Mutating a nanobody against a Thermosporothrix protein

The target was a pyridoxamine 5'-phosphate oxidase N-terminal domain-containing protein from Thermosporothrix.

Target sequence: MTLAEQFQKLLSQPNNAIVAVNRAEGGPQITPIWYVWDGESFYFSTTKDRAKYRLIQHDPAISLLVEDGPTYIAAYGKAEVLEDNPEAIARKILEKYVPADKVEEYLPMTQAPGRIIVKLHPDKFVTSSQVLMQRA

Starting nanobody, numbered sequentially along the chain: EVQLQASGGGLVQAGGSLRLSCAASRSLSSAYYTGWYRQAPGKQRELVASIDSGGDKDYPDSVKGRFAISRDNAENTVYLQMNSLKPEDTAVYYCNTEYNGLFDFWGQGTQVTVSS

Structure prediction before any mutation:
Amino acid sequence: MTLAEQFQKLLSQPNNAIVAVNRAEGGPQITPIWYVWDGESFYFSTTKDRAKYRLIQHDPAISLLVEDGPTYIAAYGKAEVLEDNPEAIARKILEKYVPADKVEEYLPMTQAPGRIIVKLHPDKFVTSSQVLMQRA
Amino acid sequence: EVQLQASGGGLVQAGGSLRLSCAASRSLSSAYYTGWYRQAPGKQRELVASIDSGGDKDYPDSVKGRFAISRDNAENTVYLQMNSLKPEDTAVYYCNTEYNGLFDFWGQGTQVTVSS
């Protein structure tokens, strides 16, 4: 699955992602988050005491939207929870969103008890140009 | 940077009520998570109430029905209403907020003591 260069660039910029997590009732929970994209998967953080974690445990199908005005990409897939070494991913997120000389200062603030990483390996993309990129 | 100030603790008789406040130096808009935690001597810190960016609230069974969290975005303040207090609710209470799914900030605690 290959994304056009403009969407790869969008995903490298420090824009918020909007994540949608299914609820049994009342439509999805929608929250803004910071994330990293590694060319294959999205990674973002939460803790085990958040509703988002419980909702994902019940229904792992999630959606993620990144936009920059008229340009957008939506990704769909199943969430995978990663519990080992959340600090490494938190560092990568900070490197994307904050000045380099602030990363070490901010890193301790990201390490609450119960911190976990959510990985989304997309099954499907929808983009503003309506070019659908699907898994080979 | 977020600074949090928790207040409203004190001594109260069993069956009584207290209202805790957590004032933030930065907006507590719907984009953020806020939680109340408590820690009794010799015990681990535990969550007692939370409110997320969408306004969804959560409580452990030990306080459900007795504690209520609320948020006032205009005052940048989150409240914990504690009713039907029991001696086992005695603890230092802390507020916490999370920004961007990643940062955790903690306030200084406020002591709650429930006498029998």

All structures and binding outcomes here were computed, and none was measured in an experiment.

Round 1 mutated the binder's asparagine 100 to methionine and aspartate 104 to asparagine, both in CDR3, and predicted binding was stronger. Met100 kept the backbone hydrogen bond and packing with the target's Trp34 while reaching Asn16, Pro32 and Ile33 as well. Asn104 gave up salt bridges to the target's Arg50 and Arg115 but still paired its backbone with that of Met109. Neither mutation could be credited alone, and the pair became the template.

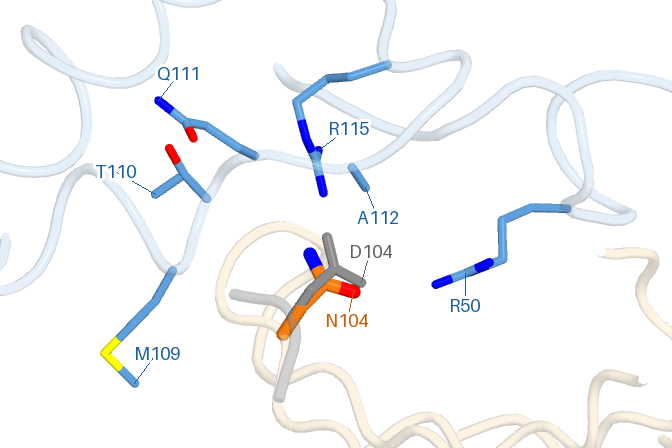
Aspartate 104 to asparagine near the target's Arg50, Met109 and Arg115, with the old side chain gray, the new one orange and target residues blue. In every panel, a dashed line is a polar contact in that particular model; the description keeps to bonds found in a majority of the models.

Round 2 changed methionine 100 to glycine, leaving predicted affinity about level and the template as it was. The side-chain packing on the target's Asn16, Pro32, Ile33 and Trp34 vanished, but the backbone hydrogen bond to Trp34 survived. This suggested that the main chain mattered more here than the side chain.

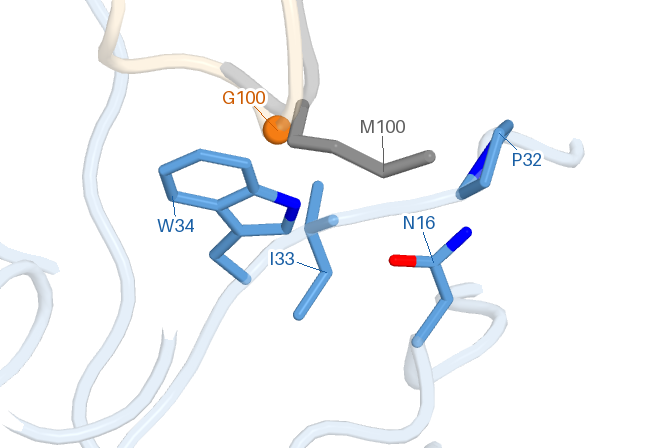
Methionine 100 to glycine beside the target's Asn16, Pro32, Ile33 and Trp34.

In round 3, phenylalanine 103 to leucine in CDR3 was predicted to boost binding. The ring had touched the target's Trp34, Leu94, Tyr106, Met109 and Thr110, whereas leucine kept only Trp34, Tyr106 and Met109. A smaller, more flexible side chain may have fitted this hydrophobic patch more comfortably, despite touching less of it. Leu103 joined the template.

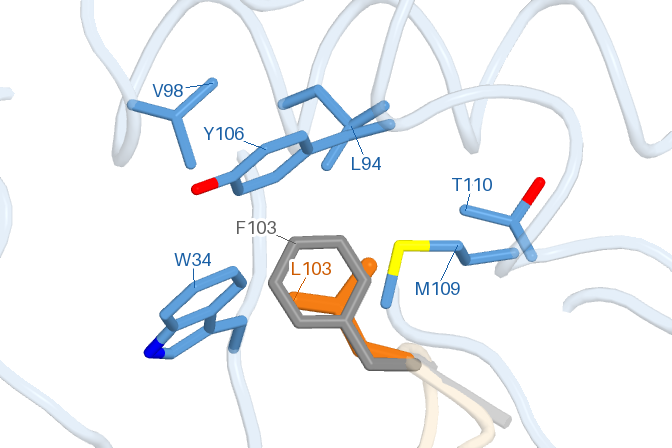
Phenylalanine 103 to leucine among the target's Trp34, Leu94, Tyr106 and Met109.

Round 4 combined serine 53 to isoleucine in CDR2 with leucine 102 to glutamine and asparagine 104 to tryptophan in CDR3, for a predicted loss. Ile53 settled against the target's Pro32, and Trp104 against Thr47 and Ala112. Gln102 touched the target's Trp34 and Ile93 but lost leucine's hold on Leu94 and Thr110. A polar amide in that greasy site was a plausible cause, though not an isolated one. All three were dropped.

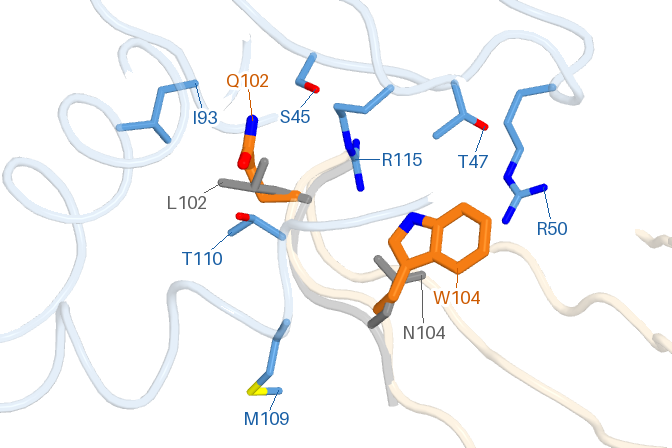
Leucine 102 to glutamine and asparagine 104 to tryptophan near the target's Thr47, Ile93, Met109 and Thr110.

Round 5 tried serine 30 to arginine, aspartate 56 to serine and phenylalanine 105 to glutamine, one in each CDR, and predicted binding hardly moved. Arg30 found no lasting partner, and Gln105 lay against the target's Met109 as phenylalanine had. Ser56 lost the salt bridge to the target's Arg23, which therefore seemed dispensable. The template stood.

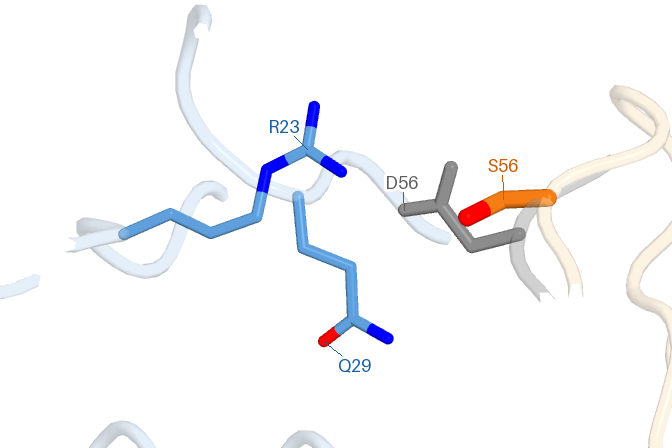
Aspartate 56 to serine near the target's Arg23 and Gln29.

In round 6, aspartate 52 to leucine in CDR2 and methionine 100 to arginine together scored level with the template in the predictions. Leu52 exchanged a hydrogen bond to the target's Gln29 for packing against it. Arg100 preserved methionine's contacts and added a hydrogen bond to the target's Asn16, while the binder's Tyr32 engaged the target's Ile30, Thr31 and Pro32. These additions brought no evident benefit, and neither mutation was kept.

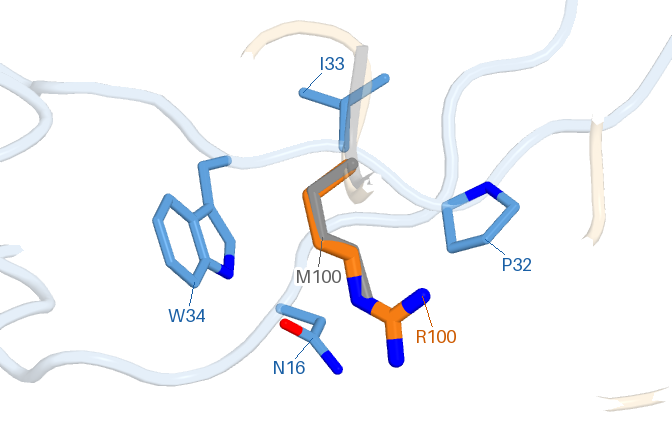
Methionine 100 to arginine beside the target's Asn16, Pro32, Ile33 and Trp34.

Round 7 introduced aspartate 58 to histidine in CDR2, with glutamate 98 to aspartate and leucine 103 to tyrosine in CDR3, and predicted affinity was far lower. His58 lost the salt bridge to the target's Arg54. The shorter Asp98 still paired with the target's Arg50 but no longer with Arg115. Tyr103 restored the wider aromatic footprint that round 3 had removed. Any of these could have contributed, and the set was discarded.

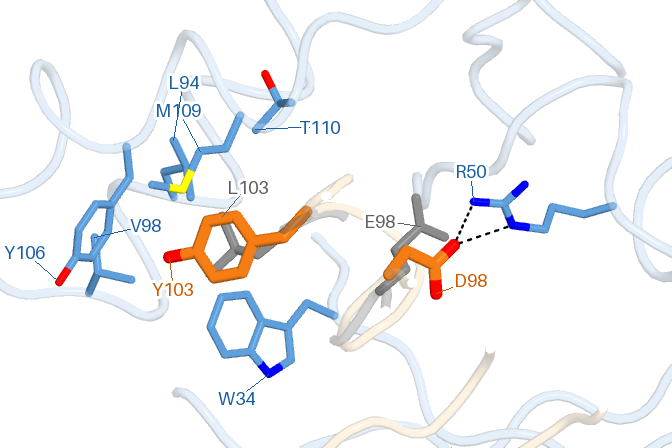
Leucine 103 to tyrosine and glutamate 98 to aspartate near the target's Trp34, Arg50, Leu94 and Tyr106.

Round 8 changed tyrosine 33 to glutamine in CDR1, glutamate 98 to serine and phenylalanine 105 to tryptophan, with little effect on predicted binding. Gln33 and Ser98 only grazed the target's Arg50, and the salt bridges to Arg50 and Arg115 disappeared. Trp105 stayed on the target's Met109. A new hydrogen bond from the binder's Asn96 to Arg50 may have compensated, but the glutamate was evidently not essential in this combination. The template was unchanged.

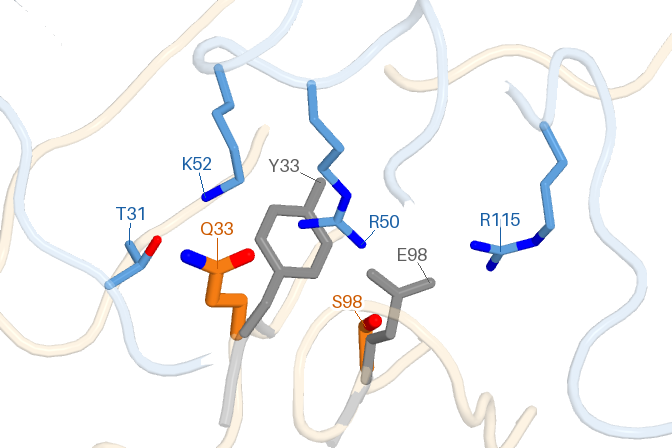
Tyrosine 33 to glutamine and glutamate 98 to serine near the target's Arg50 and Arg115.

Glycine 35 to tyrosine in CDR1, in round 9, gave neither a predicted gain nor a loss. Where glycine had made no stable contact, tyrosine packed on the target's Arg50 and hydrogen bonded to it. The binder's Tyr33, however, stopped packing there and leaned on the target's Thr31. One ring had apparently just replaced another, and Gly35 stayed.

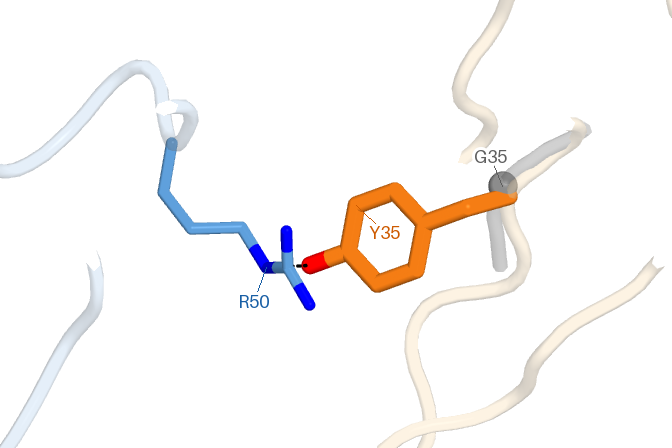
Glycine 35 to tyrosine beside the target's Arg50.

Round 10 brought glycine 101 to alanine, leucine 102 to phenylalanine and phenylalanine 105 to tyrosine, all in CDR3, and predicted binding was weaker. Ala101 kept its backbone bond to the target's Arg115, Tyr105 remained on Met109, and Phe102 spread onto Trp34, Ser45 and Ala90. Yet the binder's Met100 lost its backbone bond to the target's Trp34, suggesting that added bulk had displaced the loop. None was retained.

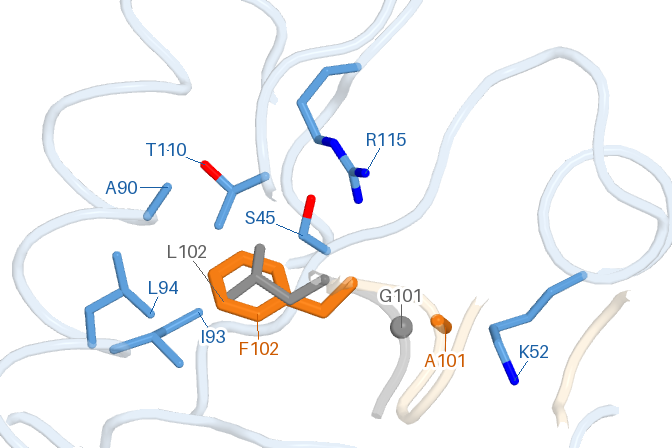
Leucine 102 to phenylalanine and glycine 101 to alanine near the target's Ser45, Ala90, Ile93, Leu94 and Arg115.

Round 11 paired aspartate 52 to alanine with asparagine 104 to serine, and predicted affinity was about the same. Ala52 lost the hydrogen bond to the target's Gln29. Ser104 lost asparagine's additional bond to the target's Met109 but preserved the pairing between their backbones, so a small polar residue seemed sufficient. The template carried on without either mutation.

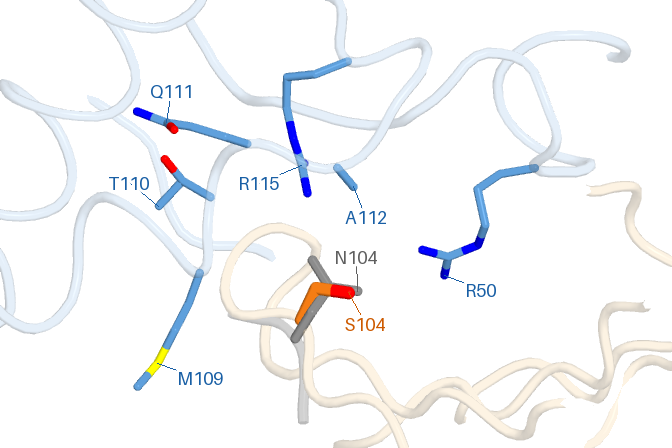
Asparagine 104 to serine near the target's Met109, Ala112 and Arg115.

In round 12, aspartate 56 to serine, leucine 102 to phenylalanine and asparagine 104 to histidine were together predicted to diminish binding. Ser56 lost the target's Arg23, as had been tolerated in round 5, while His104 gained contacts with Ala112 and Arg115. Phe102 again spread more widely, and again the binder's Met100 lost its backbone bond to the target's Trp34. The repetition cast suspicion on Phe102 without isolating it, and the set was dropped.

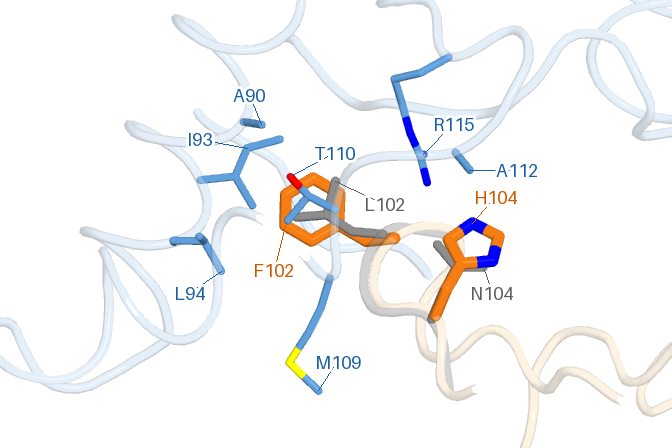
Leucine 102 to phenylalanine and asparagine 104 to histidine near the target's Ile93, Leu94, Ala112 and Arg115.

Round 13 mutated glycine 101 to tyrosine, which scored below the template in predicted binding. The ring reached the target's Thr31, Ile33, Thr46, Arg50 and Lys52, and the backbone bond to Arg115 held. However, the binder's Asp52, Asp56 and Met100 lost their bonds to the target's Gln29, Arg23 and Trp34, respectively. The large side chain probably pushed the binder out of position, and glycine was retained.

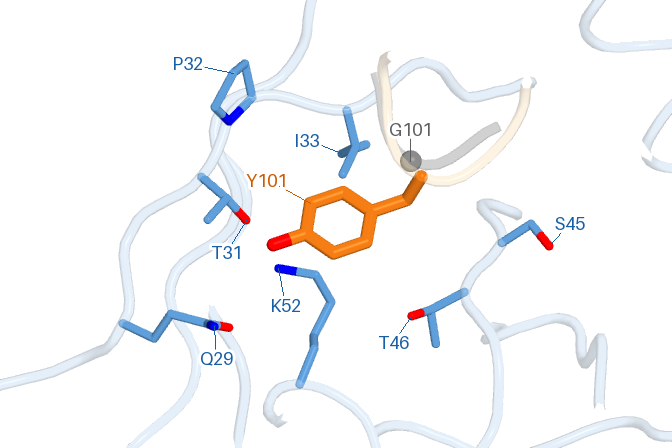
Glycine 101 to tyrosine among the target's Thr31, Ile33, Thr46 and Lys52.

Round 14 combined tyrosine 33 to phenylalanine in CDR1 with aspartate 52 to leucine and glycine 54 to asparagine in CDR2, and predicted affinity was higher. Phe33 still packed on the target's Arg50, without tyrosine's hydrogen bond. Leu52 packed on the target's Gln29, the binder's Tyr32 gained contact with the target's Pro32, and Asn54, like glycine, had no consistent partner. Leu52 had brought no gain alongside Arg100 in round 6, and the contacts did not reveal which mutation helped. All three entered the template.

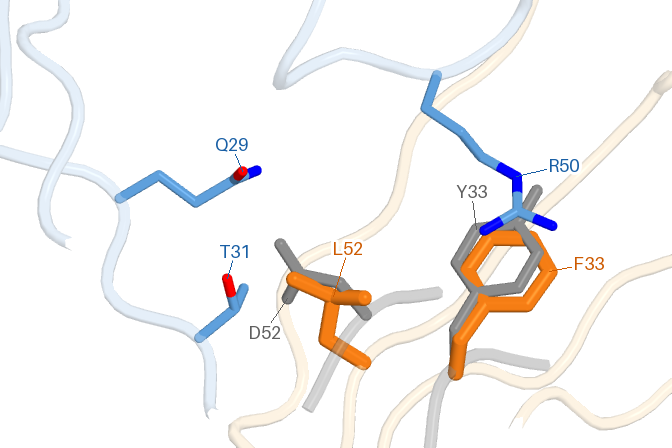
Aspartate 52 to leucine and tyrosine 33 to phenylalanine near the target's Gln29, Thr31 and Arg50.

Round 15 changed glutamate 98 to tyrosine, a large predicted loss. Salt bridges to the target's Arg50 and Arg115 gave way to packing on Arg50. Since serine had been tolerated in round 8, lost charge was unlikely to be the whole explanation. A bulky ring may also have fitted poorly beside these arginines. Glu98 stayed.

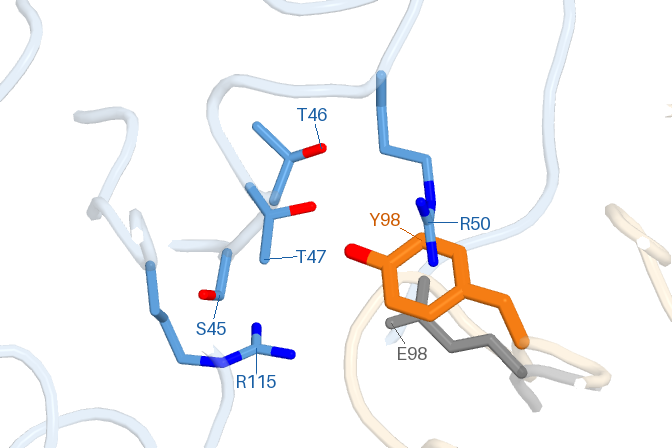
Glutamate 98 to tyrosine near the target's Arg50 and Arg115.

In round 16, glycine 101 to serine left predicted binding essentially unchanged. Serine kept the backbone bond to the target's Arg115 and added a hydrogen bond to the backbone of Ser45. The site apparently had room for a small side chain, unlike tyrosine, but the template kept glycine.

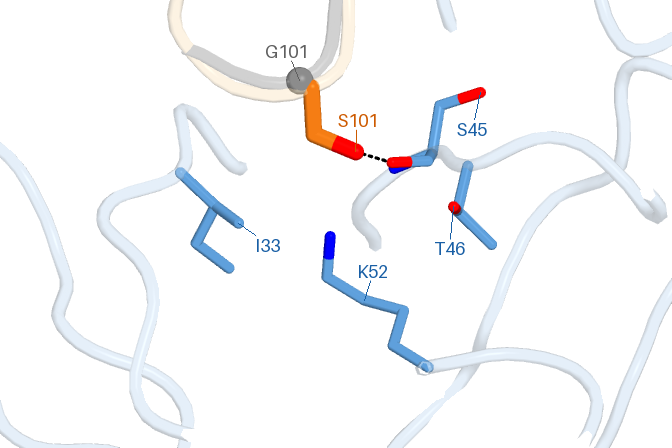
Glycine 101 to serine near the target's Ile33, Ser45, Thr46 and Lys52.

The best design overall was the round 14 template, carrying Phe33, Leu52, Asn54, Met100, Leu103 and Asn104. Its predicted binding was far stronger than that of the starting nanobody, and its interface was modelled with confidence.

Final sequence: EVQLQASGGGLVQAGGSLRLSCAASRSLSSAYFTGWYRQAPGKQRELVASILSNGDKDYPDSVKGRFAISRDNAENTVYLQMNSLKPEDTAVYYCNTEYMGLLNFWGQGTQVTVSS

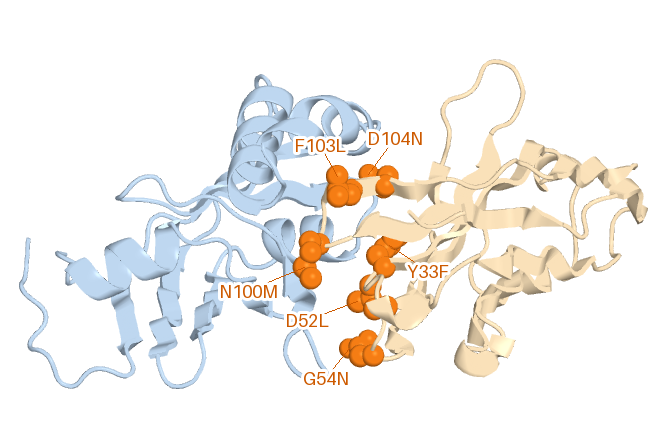
The whole final complex, with the target pale blue, the binder pale orange and side chains that differ from the start as orange spheres.

The predictions favored a binder anchored by CDR3, with the backbone at positions 100, 101 and 104 hydrogen bonded to the target's Trp34, Arg115 and Met109, respectively. Binder position 101 suited glycine or serine, and 104 asparagine or serine, while 100 and 105 accepted varied side chains. Leucine was preferred at binder position 102, against the target's Ile93, Leu94 and Thr110, and at 103, against Trp34, Tyr106 and Met109.

Around that core, the favored binder placed Glu98 against the target's Arg50 and Arg115, Phe33 on Arg50 and Leu52 on Gln29. Its Asp58 and Asp56 paired with the target's Arg54 and Arg23, although Asp56 appeared replaceable and Asp58 was never tested alone. The predictions argued against aromatic rings at binder positions 98, 101 and 103 and, less certainly, against glutamine or phenylalanine at 102 and rings at 104. Extra contacts generally did not pay when they came at the cost of the loop's backbone pairing with the target.